User: The target is DNA recombination-mediator protein A.

Target sequence: MSQSIDLINNIDTLAQELATIQQTGSKRIAMLGSRHVPITHQNLIEMMTYALVLAGNRIITSGATGINSAAIKGAMRADPNALTVILPQSLERQPLESRQQLEQVMHLVENPSNDGLSLAEASYLCNKEIISRCQQLICFAYHDSRTLLQTCRDAEEQRKVVTLFYFD

Starting minibinder: RYYYSSREFLEFMLQIVEPIEEILDPEDLSEAFQEFKEEYGDELEEMREYLEERLGEFDAEFEKRR

Structure prediction before any mutation:
Amino acid sequence: MSQSIDLINNIDTLAQELATIQQTGSKRIAMLGSRHVPITHQNLIEMMTYALVLAGNRIITSGATGINSAAIKGAMRADPNALTVILPQSLERQPLESRQQLEQVMHLVENPSNDGLSLAEASYLCNKEIISRCQQLICFAYHDSRTLLQTCRDAEEQRKVVTLFYFD
Amino acid sequence: RYYYSSREFLEFMLQIVEPIEEILDPEDLSEAFQEFKEEYGDELEEMREYLEERLGEFDAEFEKRR
């Protein structure tokens, strides 16, 4: 198979995912991604998440800034009942800015038993919990995000459908 | 197991944004997208323009290589 044929097949797959988003869905979709993301891309992620929830999907994410925060905003605008946010530690451990958004989340899951861990270690455990609850992971990884790429591999090992948008 | 470029992401988003913004009769949209369009109409236009501009820059780069 040539590279052009592989590219055409990838475009067809993307069109199928778009059609799924525009139809009534019933998937549990994990949305994860980088913290340092251009504002315009965050707005696009908010819209994508809004559309996914309107199509009938449920969204699971964490409480970091960037992609996760944009996903929270989009899901909350569509249907707060469809959103679950799982924190790596307690809500008290979150920065004030993030805490204000997270206090509005209807289905918030805290992990205070992990407050003694480093944020990196707690976040890794949190991501594993998130992917265990989903059927599909949509991940937005900016630059060399090794932790997010490992989460994608973990999800593949659990036989989840993984969609990765990788930005240099 | 699907890996997409920045261009493919922008194309994907344009395929969502463009129909919602351009549909004139609200009854041609699902009730959920009618609510979205009513609330975010101006933002949709700005997003579409951004997407078209950025995708046009990719096309201009490709044409230069010809």

Expert: All structures and binding effects discussed here are computed predictions rather than measurements.

User: What does E8F do to the binder in the first round?

Expert: The starting design has no reliable placement on the target, so binder Glu8 has no assignable contacts. The substitution is predicted to diminish binding. The variant cannot be placed either, leaving the cause unknown, and the starting design remains the parent sequence.

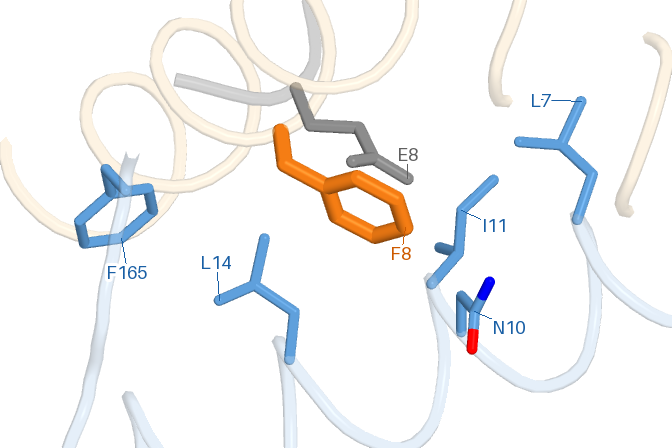
E8F near target Leu7, Ile11, Leu14 and Phe165, with the old side chain gray, the new one orange and target residues blue. These views use one predicted model apiece and draw its polar contacts as dashes; the discussion ignores those that don't recur across predictions.

User: What about R1F?

Expert: Binder Arg1 sits in the loop that opens the chain, with no known partners. Phenylalanine here is predicted to diminish binding and is dropped. There is still no dependable pose to explain why.

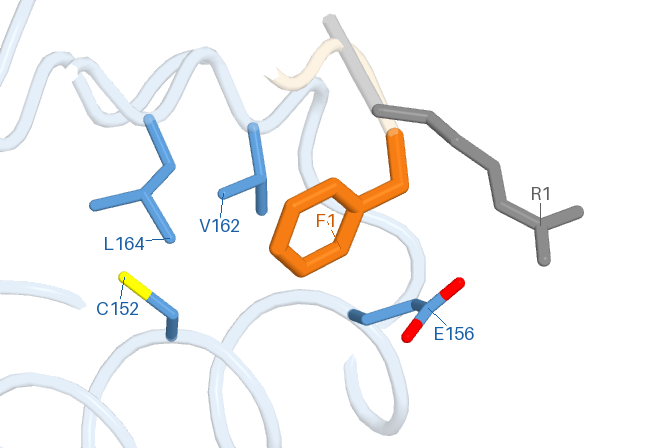
R1F with target Cys152, Glu156, Val162 and Leu164.

User: How does Y3F/Y4E/F33M fare?

Expert: Binder Tyr3 and Tyr4 lie in the strand and Phe33 in the second helix, all without defined contacts. Together the substitutions are predicted to diminish binding. The placement stays uncertain and none can be singled out, so the parent sequence stands.

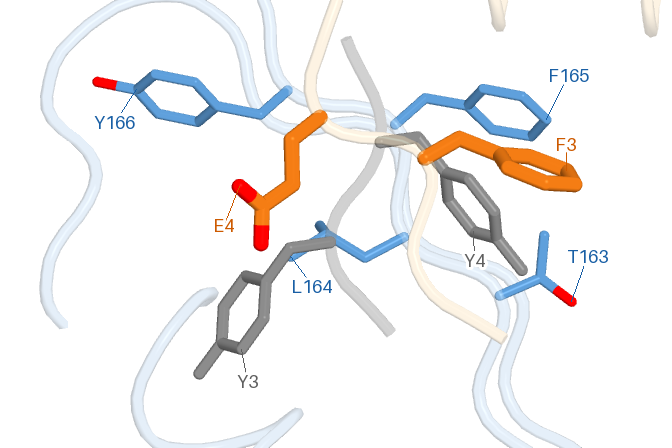
Y4E and Y3F beside target Thr163 through Tyr166, with the old binder laid onto the new pose.

User: And Y2H/F36L/Y40F?

Expert: Binder Tyr2 is in the strand, and Phe36 and Tyr40 are in the second helix, again with unknown partners. This combination is predicted to boost binding greatly and becomes the parent sequence.

A well-defined pose now appears. The backbone of binder His2 hydrogen-bonds to the backbone of target Val162 and Leu164, pairing strand with strand. Binder Leu36 rests against target Tyr50 and Ala51, and binder Phe40 against target Glu46, Met47, Tyr50 and Arg77. A smaller residue at 36 and the loss of a hydroxyl at 40 may help the helix settle on this largely nonpolar patch, though the substitutions' effects cannot be separated.

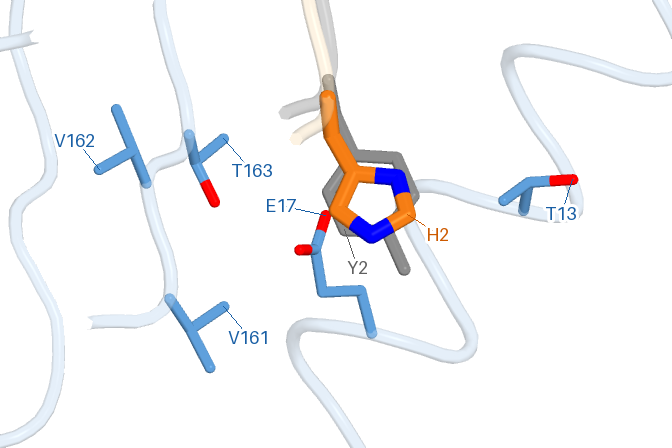
Y2H with target Thr13, Glu17 and Val161 through Thr163.

User: What happens with L10S/E39D/D59I?

Expert: Binder Leu10, in the first helix, grazes target His41 and Leu44. Binder Glu39, in the second, lies against target Tyr50 and Arg77, making a salt bridge and a backbone hydrogen bond to the arginine. Binder Asp59, in the third, has no lasting contact. The set is predicted to diminish binding sharply and is discarded. The pose becomes uncertain, perhaps because serine offers less nonpolar surface or aspartate has less reach.

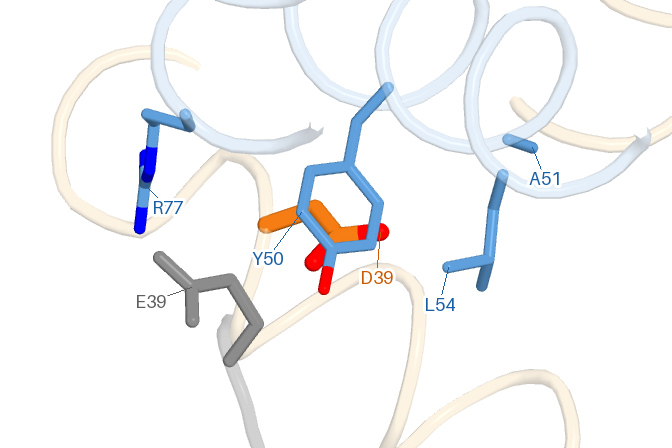
E39D laid onto the earlier pose, with target Tyr50, Ala51, Leu54 and Arg77.

User: What does Y4V/F40V do?

Expert: Binder Tyr4 pairs its backbone with target Leu164 and Tyr166, hydrogen-bonds to target Glu17, and touches target Asn10, Leu14, Thr163 and Phe165. Binder Phe40 occupies the patch around target Met47 and Tyr50. The valines are predicted to diminish binding severely, so the parent sequence stays. No reliable pose survives, suggesting that short branched side chains cannot replace one or both rings.

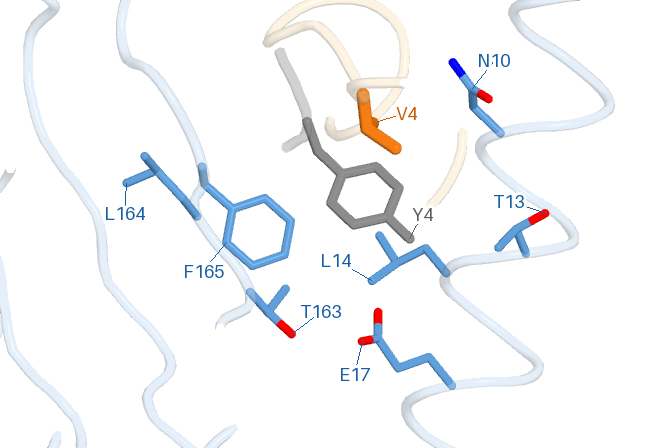
Y4V laid onto the earlier pose, with target Leu14, Glu17, Thr163 and Phe165.

User: How about L10Y?

Expert: Binder Leu10 only brushes target His41 and Leu44. Tyrosine is predicted to boost binding and is carried forward. It reaches target Phe167, as binder Phe9 now does too, so the larger ring probably helps complete an aromatic cluster. Elsewhere, binder Glu46 gains a hydrogen bond to target Thr40, and binder Glu43 no longer sits near the like charge of target Glu46.

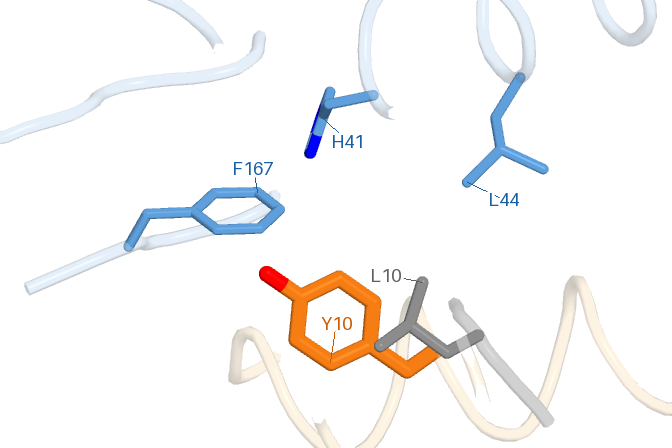
L10Y with target His41, Leu44 and Phe167.

User: What comes of Y3L/M47S?

Expert: Binder Tyr3 hydrogen-bonds to target Glu156 and touches target Leu164. Binder Met47, in the third helix, lies against target Asn43, Leu44 and Met47. The pair is predicted to diminish binding greatly and is not kept. Binder Leu3 retains the packing but lacks the hydrogen bond, while Ser47 only skims target Leu44 and Met47. Either loss could outweigh the contacts gained elsewhere, such as binder Tyr10 with target His41.

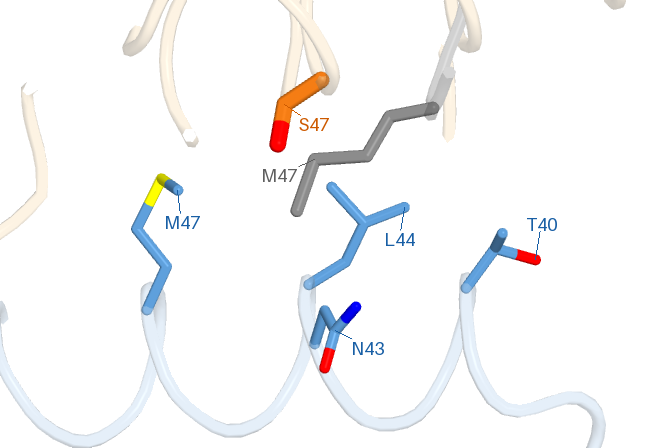
Binder M47S with target Thr40, Asn43, Leu44 and Met47.

User: What is the effect of S6P/E35R?

Expert: Binder Ser6 starts the first helix, sharing a backbone hydrogen bond with target Tyr166 and touching target Phe167. Binder Glu35, in the second helix, leans on target Leu54. These substitutions are predicted to boost binding, and both enter the parent sequence.

Binder Pro6 still meets target Phe167 but loses the hydrogen bond, as fits a residue with no amide hydrogen, and binder Arg35 stays on target Leu54. Binder Tyr10 takes over contact with target His41 from binder Phe9 and hydrogen-bonds to it. Proline may steady the start of the helix, or arginine may ease repulsion within this acidic binder, but neither effect is isolated.

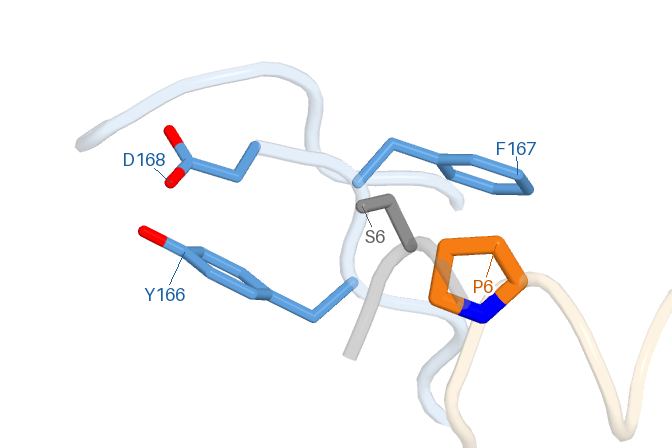
S6P with target Tyr166, Phe167 and Asp168.

User: And a round with S5D/I16L?

Expert: Binder Ser5, in a loop, grazes target Tyr166, and binder Ile16, in the first helix, touches target Ile21. Predicted binding is about the same, so neither is adopted. Binder Asp5 remains peripheral and Leu16 meets target Met47 instead, plausibly an even trade of nonpolar contacts.

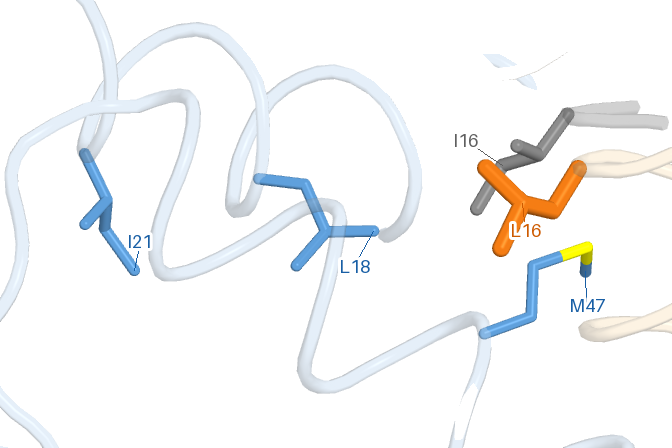
I16L with target Leu18, Ile21 and Met47.

User: What about E43D?

Expert: Binder Glu43, in the third helix, makes only glancing contact with target Arg77. Shortening it is predicted to diminish binding, so glutamate stays. Aspartate has no stable partner, the pose shifts, and binder Tyr10 loses target His41. Glutamate's longer reach toward the arginine may help position the binder, although so light a contact is an incomplete explanation.

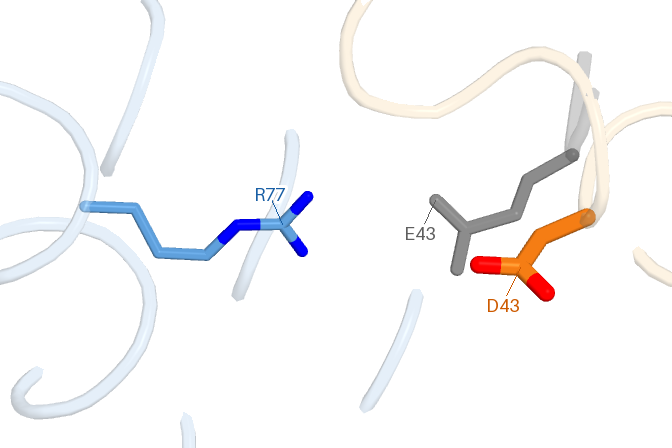
E43D with target Arg77.

User: How does R7H/M13R turn out?

Expert: Both sites are in the binder's first helix, where Arg7 touches target Leu7 and Met13 nestles against target Leu44 and Met48. The pair is predicted to diminish binding steeply and is set aside. The variant has no dependable placement. Burying a charge at position 13 is a likely cause, but His7 may contribute.

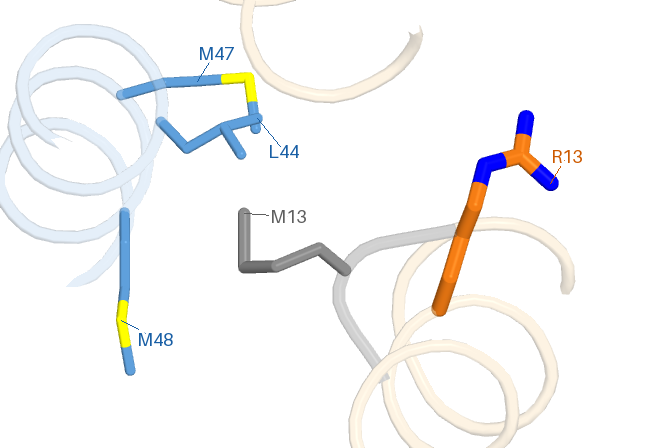
M13R laid onto the earlier pose, with target Leu44, Met47 and Met48.

User: What does R1N/A32N do?

Expert: Binder Arg1 sits near the like charge of target Arg153, and binder Ala32, in the second helix, touches target Leu54. The asparagines are predicted to boost binding, and both are retained. Binder Asn1 lies against target Glu156 and Val162 and hydrogen-bonds to the valine's backbone, with which binder His2 also pairs again. Binder Asn32 keeps the contact with target Leu54. Less repulsion and better strand pairing could explain the gain. Since R1F also removes the charge yet fares worse in the starting design, the replacement or its context probably matters too.

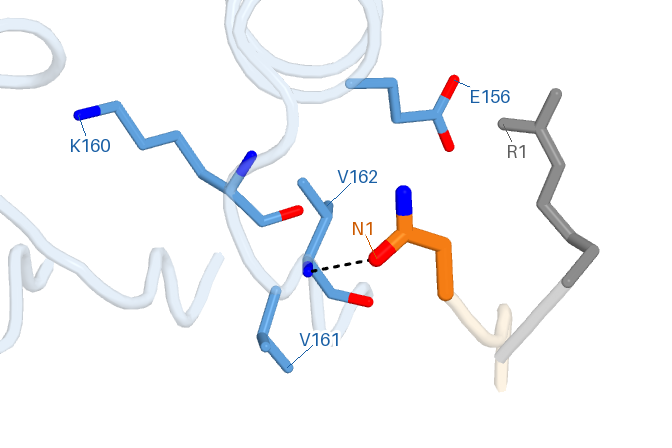
R1N with target Glu156, Lys160, Val161 and Val162, the old binder laid onto the new pose.

User: And F9L?

Expert: Binder Phe9, in the first helix, sits among target Leu44, Phe140, Phe165 and Phe167. This substitution alone is predicted to diminish binding greatly, so the parent sequence holds. Leucine still touches the phenylalanines but loses target Leu44, and the pose moves. The pocket seems to need the size and flat face of a ring.

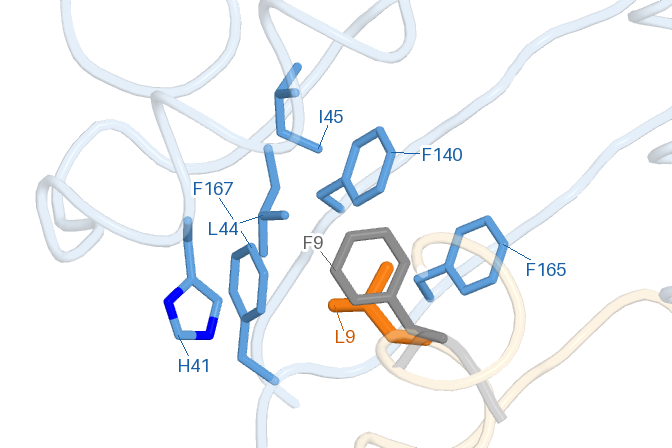
F9L with target Leu44, Phe140, Phe165 and Phe167.

User: What happens with R65K?

Expert: Binder Arg65, late in the third helix, has no persistent target contact. Lysine is predicted to leave binding essentially unchanged and is not taken up. It finds no partner either, as expected of a conservative swap away from the interface.

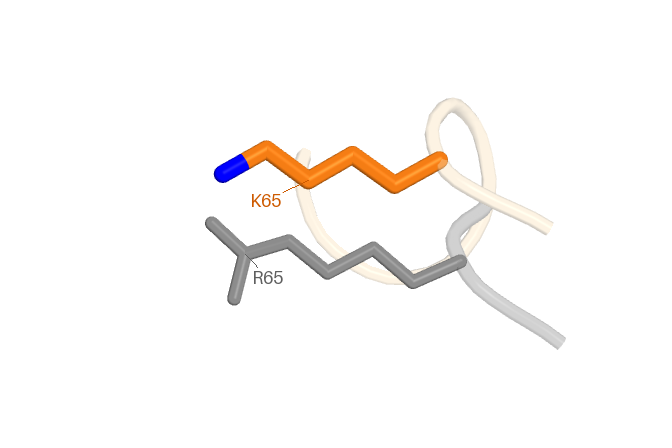
R65K, with the old binder laid onto the new pose and no target residue close enough to draw.

User: How about M13F/I23A?

Expert: Binder Met13 touches target Leu44 and Met48, while binder Ile23, in a loop, has no regular partner. This pair is predicted to boost binding and joins the parent sequence. Binder Phe13 keeps the methionine's partners and adds target Ile45, Met47 and Phe140, whereas Ala23 stays off the interface. Nearby, binder Phe12 gains target Phe165, though binder Val17 loses target Met47. The ring probably fills the hydrophobic pocket more fully, but a contribution from I23A cannot be excluded.

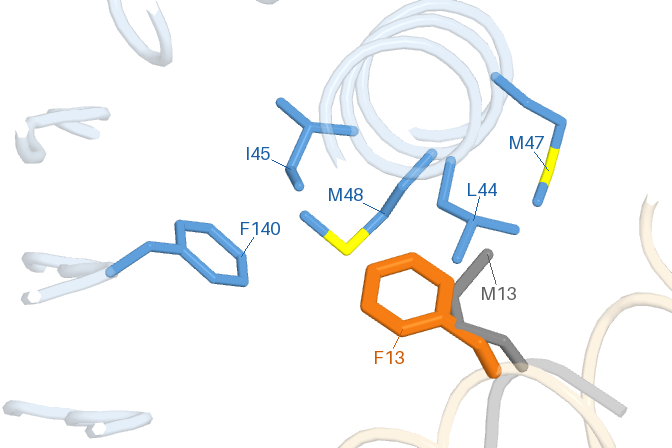
M13F with target Leu44, Ile45, Met47, Met48 and Phe140.

User: What comes of Q15A/E39A?

Expert: Binder Gln15, in the first helix, touches target Leu18, and binder Glu39 has its contacts with target Tyr50 and Arg77. Predicted binding hardly changes, and the parent sequence is kept. The alanines preserve packing against target Leu18 and Tyr50 and the backbone hydrogen bond to target Arg77. The salt bridge disappears, suggesting that it is dispensable here.

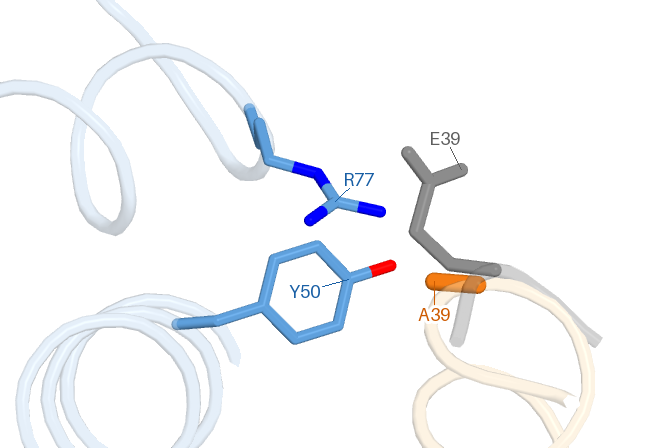
E39A with target Tyr50 and Arg77.

User: What does I16L/E38D do?

Expert: Binder Ile16 now touches target Leu18 and Met47, and binder Glu38, in the second helix, has no sustained contact. Binding is predicted to stay level, so neither substitution is kept. Binder Leu16 holds the same partners and adds target Ile21, while Asp38 remains unengaged. Position 16 again appears to accept either aliphatic shape.

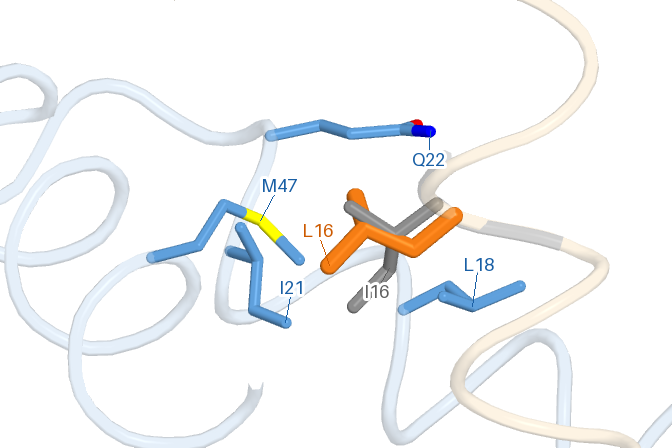
I16L with target Leu18, Ile21, Gln22 and Met47.

User: Which design is best overall?

Expert: The one carrying R1N/Y2H/S6P/L10Y/M13F/I23A/A32N/E35R/F36L/Y40F. It has a confidently modelled interface and is predicted to bind far better than the start.

Its sequence: NHYYSPREFYEFFLQIVEPIEEALDPEDLSENFQRLKEEFGDELEEMREYLEERLGEFDAEFEKRR

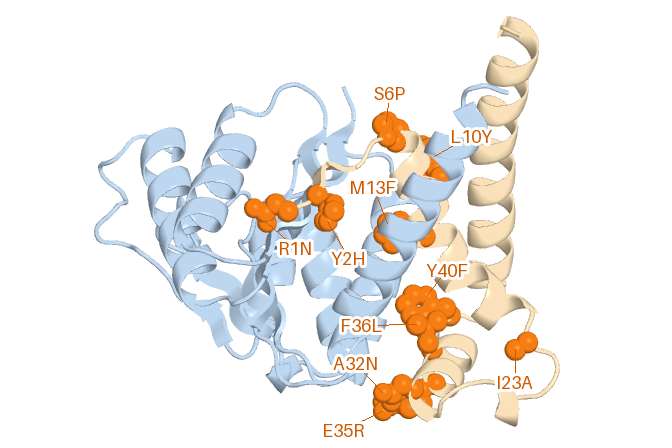
The final complex, with the target pale blue, the binder pale orange and side chains that differ from the start as orange spheres.

User: What does this target want from a binder?

Expert: The predictions favor a paired strand beside an aromatic core. Binder His2 and Tyr4 hydrogen-bond through their backbones along target Val162, Leu164 and Tyr166, while polar side chains at binder positions 1 and 3 engage target Glu156. In the binder's first helix, rings at 9, 10, 12 and 13 cover the surface formed by target His41, Leu44, Met48, Phe140, Phe165 and Phe167. The evidence is most direct for binder Phe9 and Tyr10, where single substitutions isolate the effect.

Along the target helix bearing Met47 and Tyr50, the predictions favor nonpolar binder residues such as Leu36, Phe40 and Met47, plus a glutamate at 43 long enough to form a salt bridge with target Arg77. Binder positions 5, 15, 16, 38 and 65 tolerate the changes tried, and 39 accepts alanine.

The predictions argue against shrinking binder Phe9 or Glu43. With less certainty, because the substitutions come in groups, they also disfavor a charge at binder position 13 and smaller side chains in place of binder Tyr3, Tyr4, Phe40 or Met47.